The starting design is an 80-residue helical minibinder modelled against VapC45, a bacterial protein with a PIN-like domain. All structures and binding outcomes here are computational estimates, and none has been measured.

Target sequence: MKIVIDECLPKRMTQFFKKDSAYTVPQIGLNGSKDTELLEELDKRGIDVFVTIDGNIEYQQQFINRTFGTVVIISVSNRFNDLLHLKDKILEAVDSVSHGKIEHVF

Starting binder: QSRESMIRDVIYALLDVQSQYNGKNSEQRRRLRLILVYLASGKKSISDIIDMAKDLIKEVDDKEIKKAIKEVLKMLKKLQ

Predicted structure:
């Protein structure tokens, strides 16, 4: 499973997943990409799941019908310590989300 | 119906309201997001969230969005 974690989420979140299964957007050389540009590139690379946080609700419409599933974390904070309590729910959502679908974690 | 299930229903109703903006009115969508995030996290009381939704609806001109937020308010009042 190839998991990409959005730039706005803490790099330490990759520790939730098996070694070499999860990378951040910067780690795959896509930091600074605009939203549409990023999502098109993720489609081309054939990733399985994109993990992001609800920082801009308008993004969610752009995830429909993508070749990958999207997990959207709903949280007041993107800090690692504030996301730890959601770890099991995030792992479950990543495992279950279908391509072109969105699953919200809260 | 459990309280957790009711909160989940309200969150999805809010996501549906957000979709009706169709990417327009970034300020109202930002306020809607705050309502959604505070409800999901439990960081604010249901009463406070109701007040936030009432304040938002005063700024809404679109009749369908206003109607959708009124439905959210009805659902929130059941949680009080």
């Amino acid at each position: 499973m190839k998991i990409v974690i959005d730039e706005c989420l803490p790099k330490r979140m990759t520790q939730f997943f098996k070694k070499d299964s999860a990378y951040t957007v910067p780690q795959i050389g896509l930091n600074g990409s605009k939203d549409t540009e990023l999502l098109e590139e993720l489609d081309k690379r054939g990733i399985d799941v994109f993990v992001t946080i609800d920082g801009n609700i308008e993004y969610q419409q752009q995830f429909i019908n993508r070749t990958f599933g999207t997990v959207v974390i709903i949280s007041v904070s993107n800090r690692f310590n504030d996301l730890l309590h959601l770890k099991d729910k995030i792992l479950e959502a990543v495992d279950s989300v279908s391509h072109g679908k969105i699953e919200h974690v809260f | 119906q459990s309280r957790e299930s009711m909160i989940r229903d309200v969150i999805y109703a809010l996501l549906d309201v957000q979709s009706q903006y169709n990417g327009k009115n970034s300020e109202q969508r930002r306020r809607l997001r705050l309502i959604l995030v505070y409800l999901a996290s439990g960081k604010k009381s249901i009463s406070d969230i109701i007040d936030m939704a009432k304040d938002l609806i005063k700024e809404v001109d679109d009749k369908e969005i206003k109607k959708a937020i009124k439905e959210v308010l009805k659902m929130l009042k059941k949680l009080q």

The binder lays its first two helices on the target. From helix 1, Arg8 and Ile11 rest on target Phe106, Leu15 meets target His104, and Gln18 lies against target Ile57 and hydrogen-bonds to its backbone. From helix 2, Arg29 forms a salt bridge with target Glu58, and Arg33 touches target Gly55. Binder Leu36, Val37, Tyr38, Ala40 and the loop residue Lys43 together cover target Ile74, Ser75, Val76 and Phe106.

Every mutation is in the binder, and each mutant is compared with the parent, the best design up to that point.

What happens when Asp9 in helix 1 is changed to Ser?

Result: The modelled interaction is about the same, and the parent stays. Neither side chain has steady contact with the target. The salt bridge from binder Arg29 to target Glu58 disappears at no evident cost.

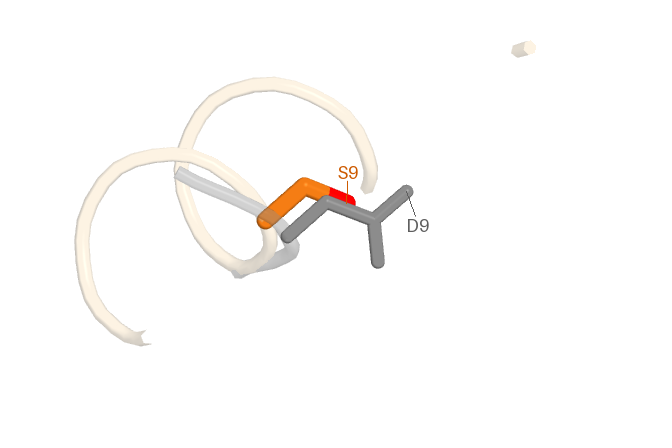
Asp9 to Ser, with no target residue near enough to draw; close-ups show the old side chain in gray, the new in orange and target residues in blue. Here and below, any dashes link polar atoms that lie close in one sampled model; a bond that most other predictions lack is treated as absent in the text.

How does Gln18 to Lys, in helix 1, compare?

Result: It is level by the score and is not kept. Gln18's packing and backbone hydrogen bond at target Ile57 give way to a salt bridge between the lysine and target Asp54, apparently an even trade.

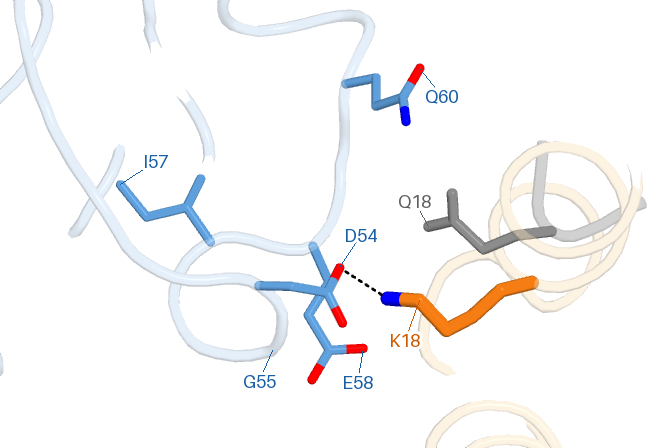
Gln18 to Lys, with target Asp54, Ile57 and Glu58.

What comes of combining Arg8 to Lys and Ile11 to Val in helix 1 with Asp51 to Ser in helix 3?

Result: This is a predicted gain, and the mutant becomes the parent. Lys8 and Val11 lie against target Phe106 as their predecessors did, while position 51 has no steady target contact in either form. Slightly smaller side chains may fit the aromatic ring better, but no single mutation can be credited.

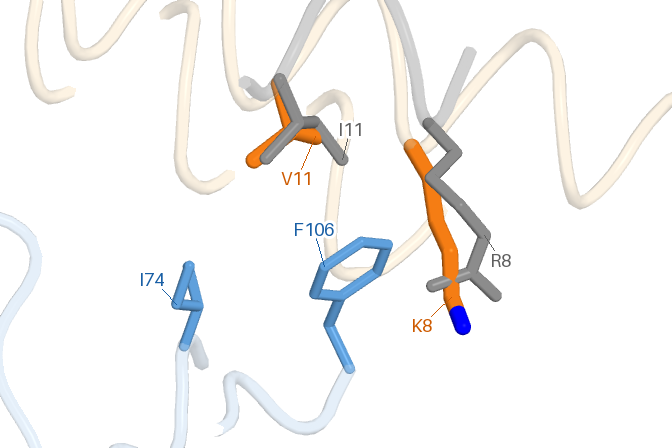
Arg8 to Lys and Ile11 to Val, with target Ile74 and Phe106.

What does Ala40 to Phe do in helix 2?

Result: The modelled interaction gets much weaker, so the parent stands. Ala40 sits against target Ile74 and Phe106, whereas the mutant cannot be placed reliably on the target. A phenyl ring probably needs more room than this spot offers.

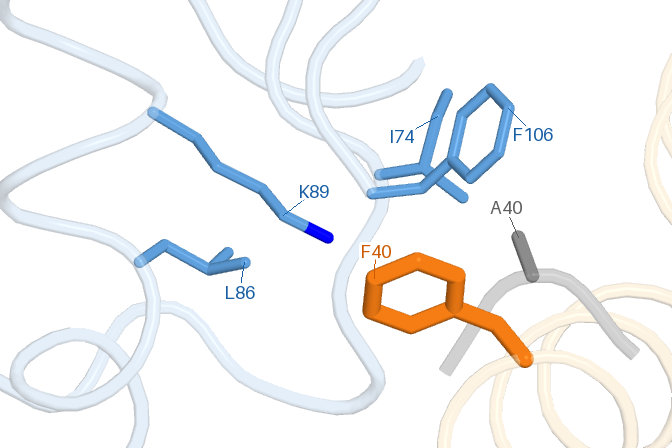
Ala40 to Phe, with target Ile74, Leu86, Lys89 and Phe106.

How does Leu15 to Lys fare in helix 1?

Result: It brings a large predicted loss and is discarded. In the parent, Leu15 nestles against target Ile57 and His104; with lysine, the binder's position becomes uncertain. Burying a charge in place of a hydrophobic side chain is the likely cost.

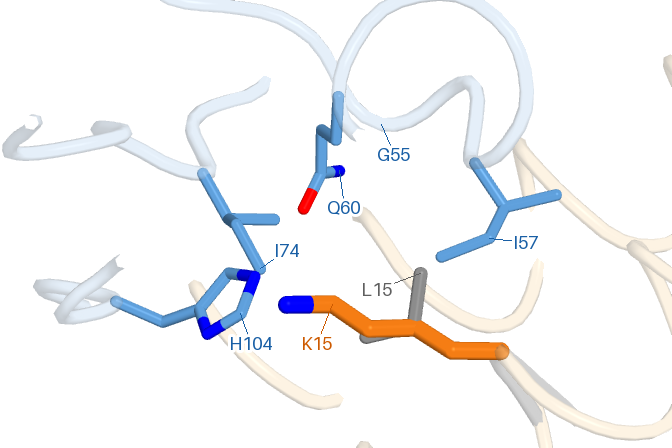
Leu15 to Lys, overlaid on the parent's pose, with target Ile57, Ile74 and His104.

What about Asn22 to Asp, also in helix 1?

Result: Predicted binding is essentially unchanged, and the parent remains. Neither residue engages the target steadily. A salt bridge from binder Glu4 to target Lys89 is lost, which suggests that this pair contributes little.

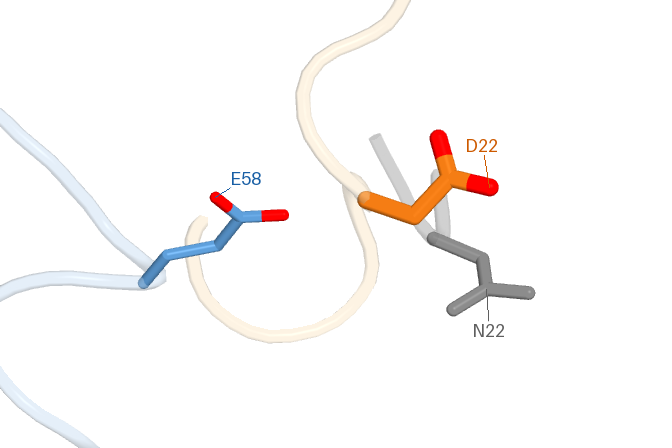
Asn22 to Asp, with target Glu58.

And if Leu15 is changed to Pro?

Result: The mutant is far inferior by the score and is dropped. Leucine's contacts with target Ile57 and His104 give way to no dependable binding arrangement. Proline offers less hydrophobic reach and can kink a helix. Together with the lysine mutant, this suggests a need for a sizeable nonpolar, helix-friendly residue here.

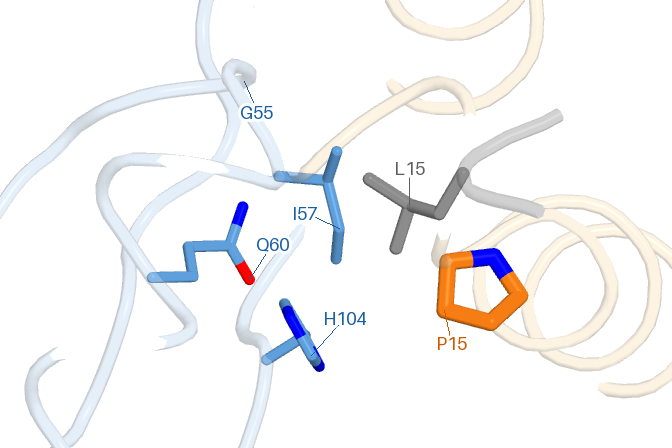
Leu15 to Pro, overlaid on the parent's pose, with target Ile57 and His104.

What is the effect of Lys24 to Met, in the loop after helix 1?

Result: The modelled interaction gets stronger, and Met24 is carried forward. Neither residue makes steady target contact, so the effect appears indirect. Nearby, binder Tyr21 now settles on target Ile57 and Glu58, while binder Tyr12 loosens from target His104. The loop change may shift how helix 1 sits.

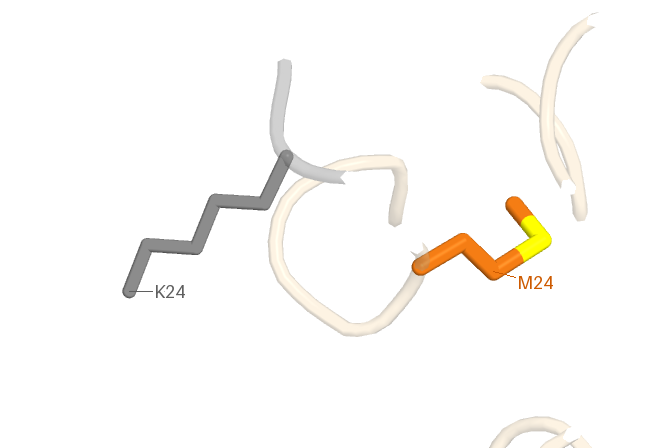
Lys24 to Met, with the old binder overlaid on the new pose and no target residue near enough to draw.

How do Glu4 to Tyr in helix 1 and Tyr38 to Leu and Ser41 to Asp in helix 2 work together?

Result: They give a predicted loss and are not adopted. Position 4 swaps its salt bridge with target Lys89 for packing and a backbone hydrogen bond at target Phe106. Binder Ile7 also gains contact with Phe106, and binder Tyr12 with target His104. At target Val76, Asp41 moves in, but Leu38 only grazes it and binder Lys43 lets go. Replacing an aromatic cover on this nonpolar residue with a nearby charge may outweigh the gains, though the mutations cannot be separated.

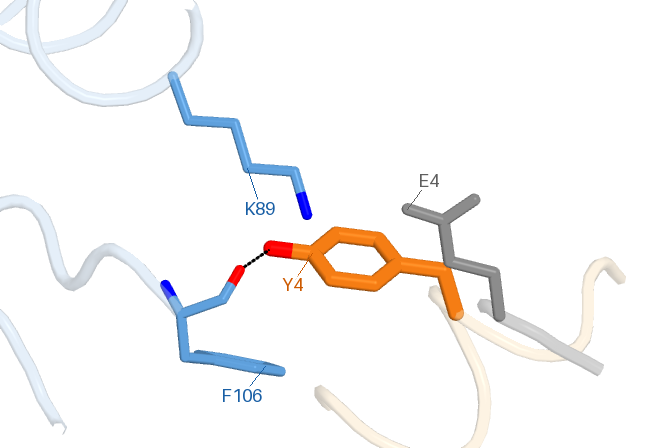
Glu4 to Tyr, with target Lys89 and Phe106.

What follows from Val37 to Ile in helix 2?

Result: The mutant is inferior by the score, so valine stays. Val37 touches target Ser75 and Val76, but isoleucine keeps only Val76. Although binder Arg33 gains contact with target Gly55, the extra carbon seems to spoil a close fit.

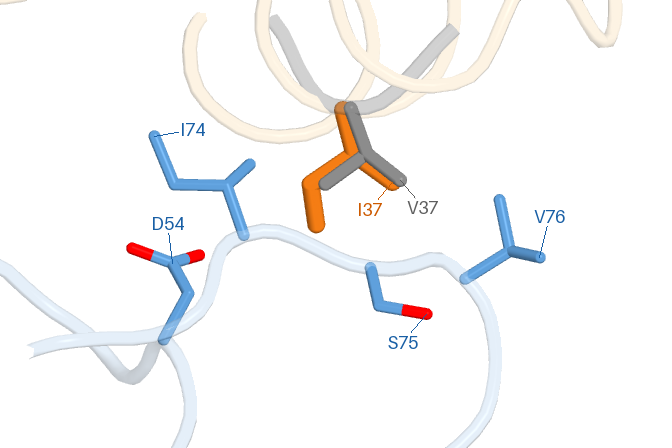
Val37 to Ile, with target Ile74, Ser75 and Val76.

Where do Tyr12 to Leu, Gln18 to Trp and Tyr21 to Phe, all in helix 1, lead?

Result: Predicted binding becomes much weaker, and the parent is retained. Tyr12 brushes target His104 and Phe106, and leucine brushes only His104. Trp18 still lies on target Ile57, but Phe21 leaves Ile57 and scarcely reaches target Glu58. Binder Arg33 also loses its hydrogen bond to the backbone of target Asp54. The bulky tryptophan may displace its neighbours, but the cause is not isolated.

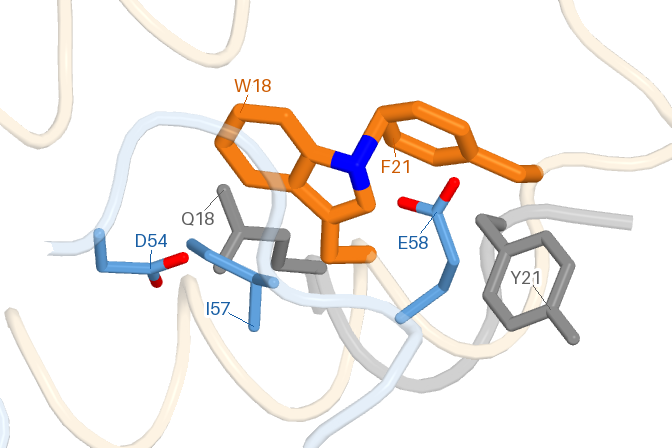
Gln18 to Trp and Tyr21 to Phe, with target Asp54, Ile57 and Glu58.

What does Tyr38 to Trp yield in helix 2?

Result: The modelled interaction gets weaker, and Tyr38 is kept. Both rings rest on target Val76, but with tryptophan, binder Val37 loses target Ser75. The larger ring may nudge the helix out of place.

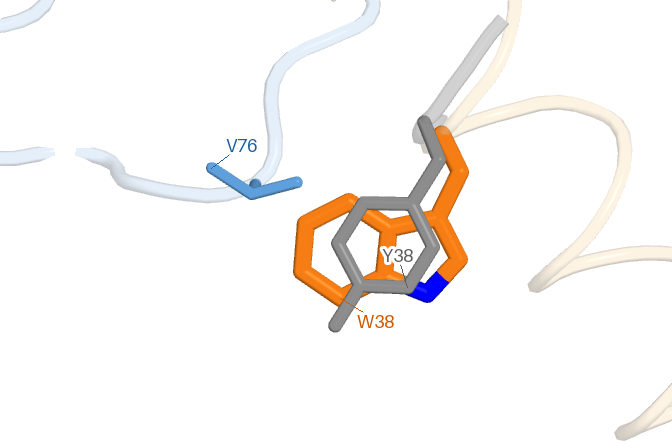
Tyr38 to Trp, with target Val76.

How does the design respond to Arg29 to Tyr in helix 2?

Result: The outcome is a predicted loss, and the parent holds. Arg29 has no steady target contact in this parent, whereas tyrosine packs against target Ile57 and hydrogen-bonds to its backbone. Binder Tyr21 gains packing and a hydrogen bond with target Gln61, and binder Arg33 reaches target Gly55. Against this, binder Val37 again slips off target Ser75. The contacts do not clearly explain the decline.

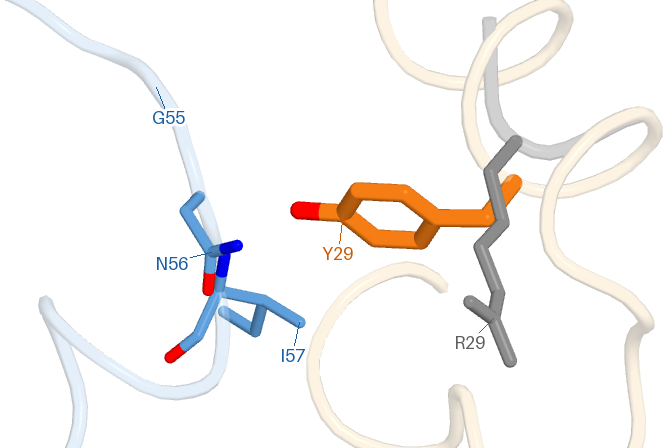
Arg29 to Tyr, with target Gly55, Asn56 and Ile57.

What happens with Gln18 to Glu and Tyr21 to His in helix 1, plus Arg33 to Tyr in helix 2?

Result: This mutant is far inferior by the score and is set aside. Glu18 stays on target Ile57, but His21 lacks tyrosine's hold on target Ile57 and Glu58. Tyr33 touches target Gly55 while giving up arginine's salt bridge and backbone hydrogen bond with target Asp54. Binder Leu36 packs more closely on target Ile74. Removing a positive charge and adding a negative one near an acidic patch plausibly hurts, as may the loss of Tyr21.

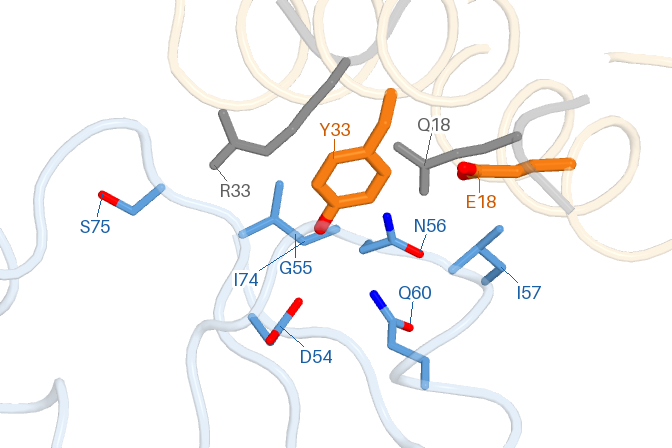
Gln18 to Glu and Arg33 to Tyr, with target Asp54, Gly55 and Ile57.

How about Val11 to Trp and Tyr12 to Gln in helix 1, with Leu36 to Lys in helix 2?

Result: A large predicted loss leaves the parent in place. In the parent, Val11 rests on target Phe106, Tyr12 lightly touches target His104 and Phe106, and Leu36 skims target Asp54 and Ile74. The mutant finds no convincing placement. Crowding at Phe106 or a charge beside Ile74 could each be responsible.

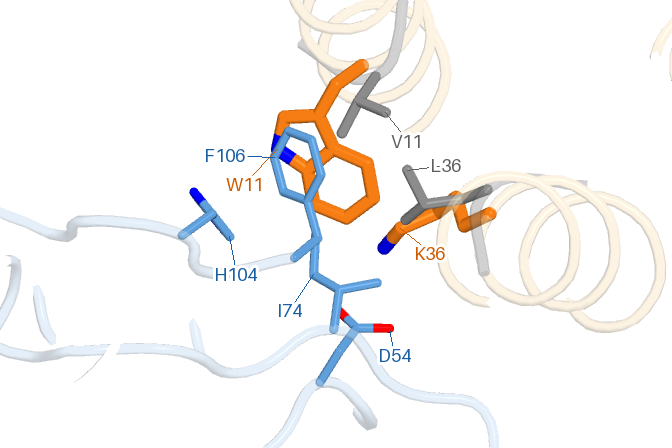
Val11 to Trp and Leu36 to Lys, overlaid on the parent's pose, with target Asp54, Ile74, His104 and Phe106.

What do Tyr12 to Asp in helix 1 and Leu36 to Pro and Val37 to Phe in helix 2 produce?

Result: The modelled interaction gets far weaker, and none is kept. The binder's position is again unresolved, with nothing dependable replacing Val37's fit on target Ser75 and Val76 or the light contacts of Tyr12 and Leu36. Proline may disrupt the helix, and phenylalanine may be too large where even isoleucine is unfavorable, but their shares are unknown.

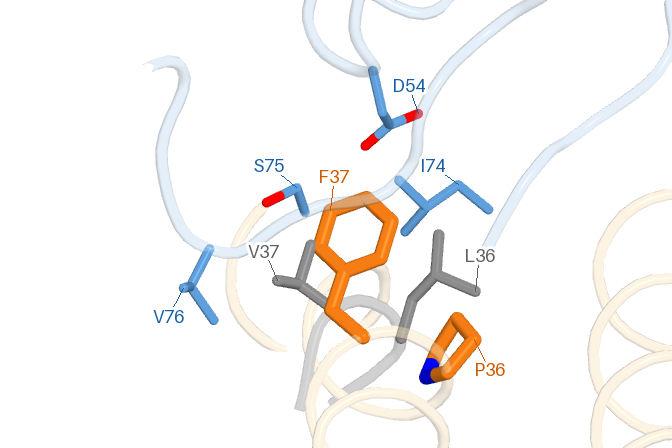
Leu36 to Pro and Val37 to Phe, overlaid on the parent's pose, with target Ile74, Ser75 and Val76.

What does Ala40 to Pro do in helix 2?

Result: The mutant is superior by the score and becomes the parent. Pro40 keeps alanine's contact with target Phe106 but not with target Ile74, which binder Leu36 now covers. Binder Tyr21 extends to target Gln61, binder Arg29 regains its salt bridge with target Glu58, and binder Lys43 leaves target Val76. Proline is compact, unlike phenylalanine, and near the helix's end it may adjust the backbone without disrupting the rest.

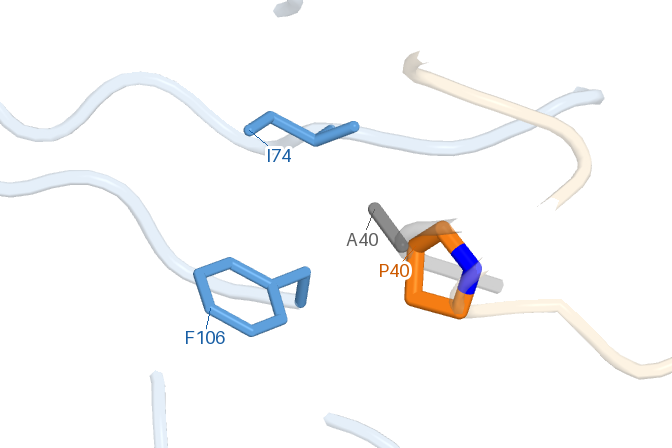
Ala40 to Pro, with target Ile74 and Phe106.

How does Tyr21 to Met in helix 1 turn out?

Result: It causes a large predicted loss, so tyrosine stays. Tyr21 spans target Ile57, Glu58 and Gln61, while methionine misses Gln61. A flexible chain probably cannot match the broad, rigid ring and its polar tip.

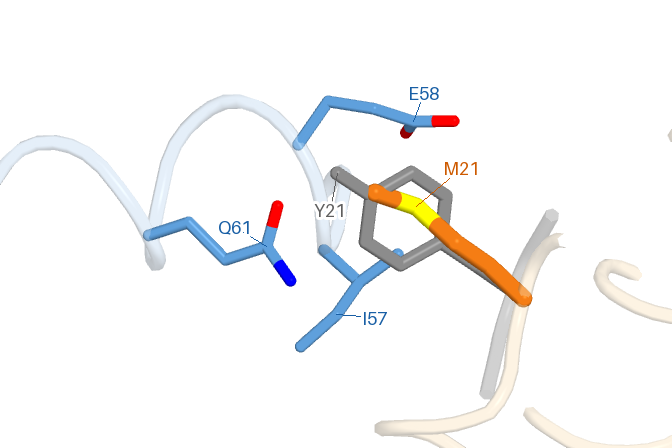
Tyr21 to Met, with target Ile57, Glu58 and Gln61.

The best design overall carries Arg8 to Lys, Ile11 to Val, Lys24 to Met, Ala40 to Pro and Asp51 to Ser. It is far superior to the start by the score, and its interface is modelled with confidence.

Final binder: QSRESMIKDVVYALLDVQSQYNGMNSEQRRRLRLILVYLPSGKKSISDIISMAKDLIKEVDDKEIKKAIKEVLKMLKKLQ

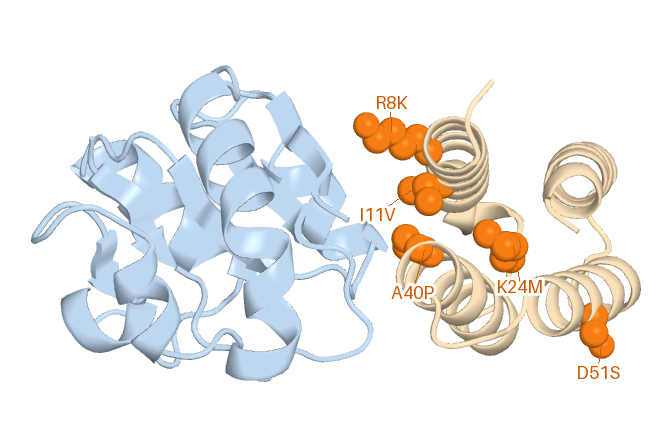
The whole final complex, with the target in pale blue, the binder in pale orange and side chains that differ from the start as orange spheres.

For this target, the predictions favor a close, largely nonpolar fit over Ile74, Val76, His104 and Phe106. Binder Lys8, Val11, Tyr12 and a compact Pro40 surround target Phe106, while hydrophobic Leu15 meets target Ile74 and His104. Binder Leu36 and a small Val37 cover target Ile74, with Val37 also reaching Ser75 and Val76. Tyrosine suits Val76 better than tryptophan at binder position 38.

On the more polar side, the predictions favor binder Tyr21 across target Ile57, Glu58 and Gln61, with Gln18 beside Ile57, and positively charged Arg29 and Arg33 facing target Glu58 and Asp54. The case for Arg33 rests on its contacts and a combined mutant. Methionine at loop position 24 appears to help indirectly.

The predictions argue against lysine or proline at binder position 15, methionine at 21, tyrosine at 29, and added bulk at 37 or 38 or a large ring at 40. Extra contacts do not guarantee a predicted gain, and the plain losses repeatedly coincide with a disturbed fit around target Ser75 and Val76.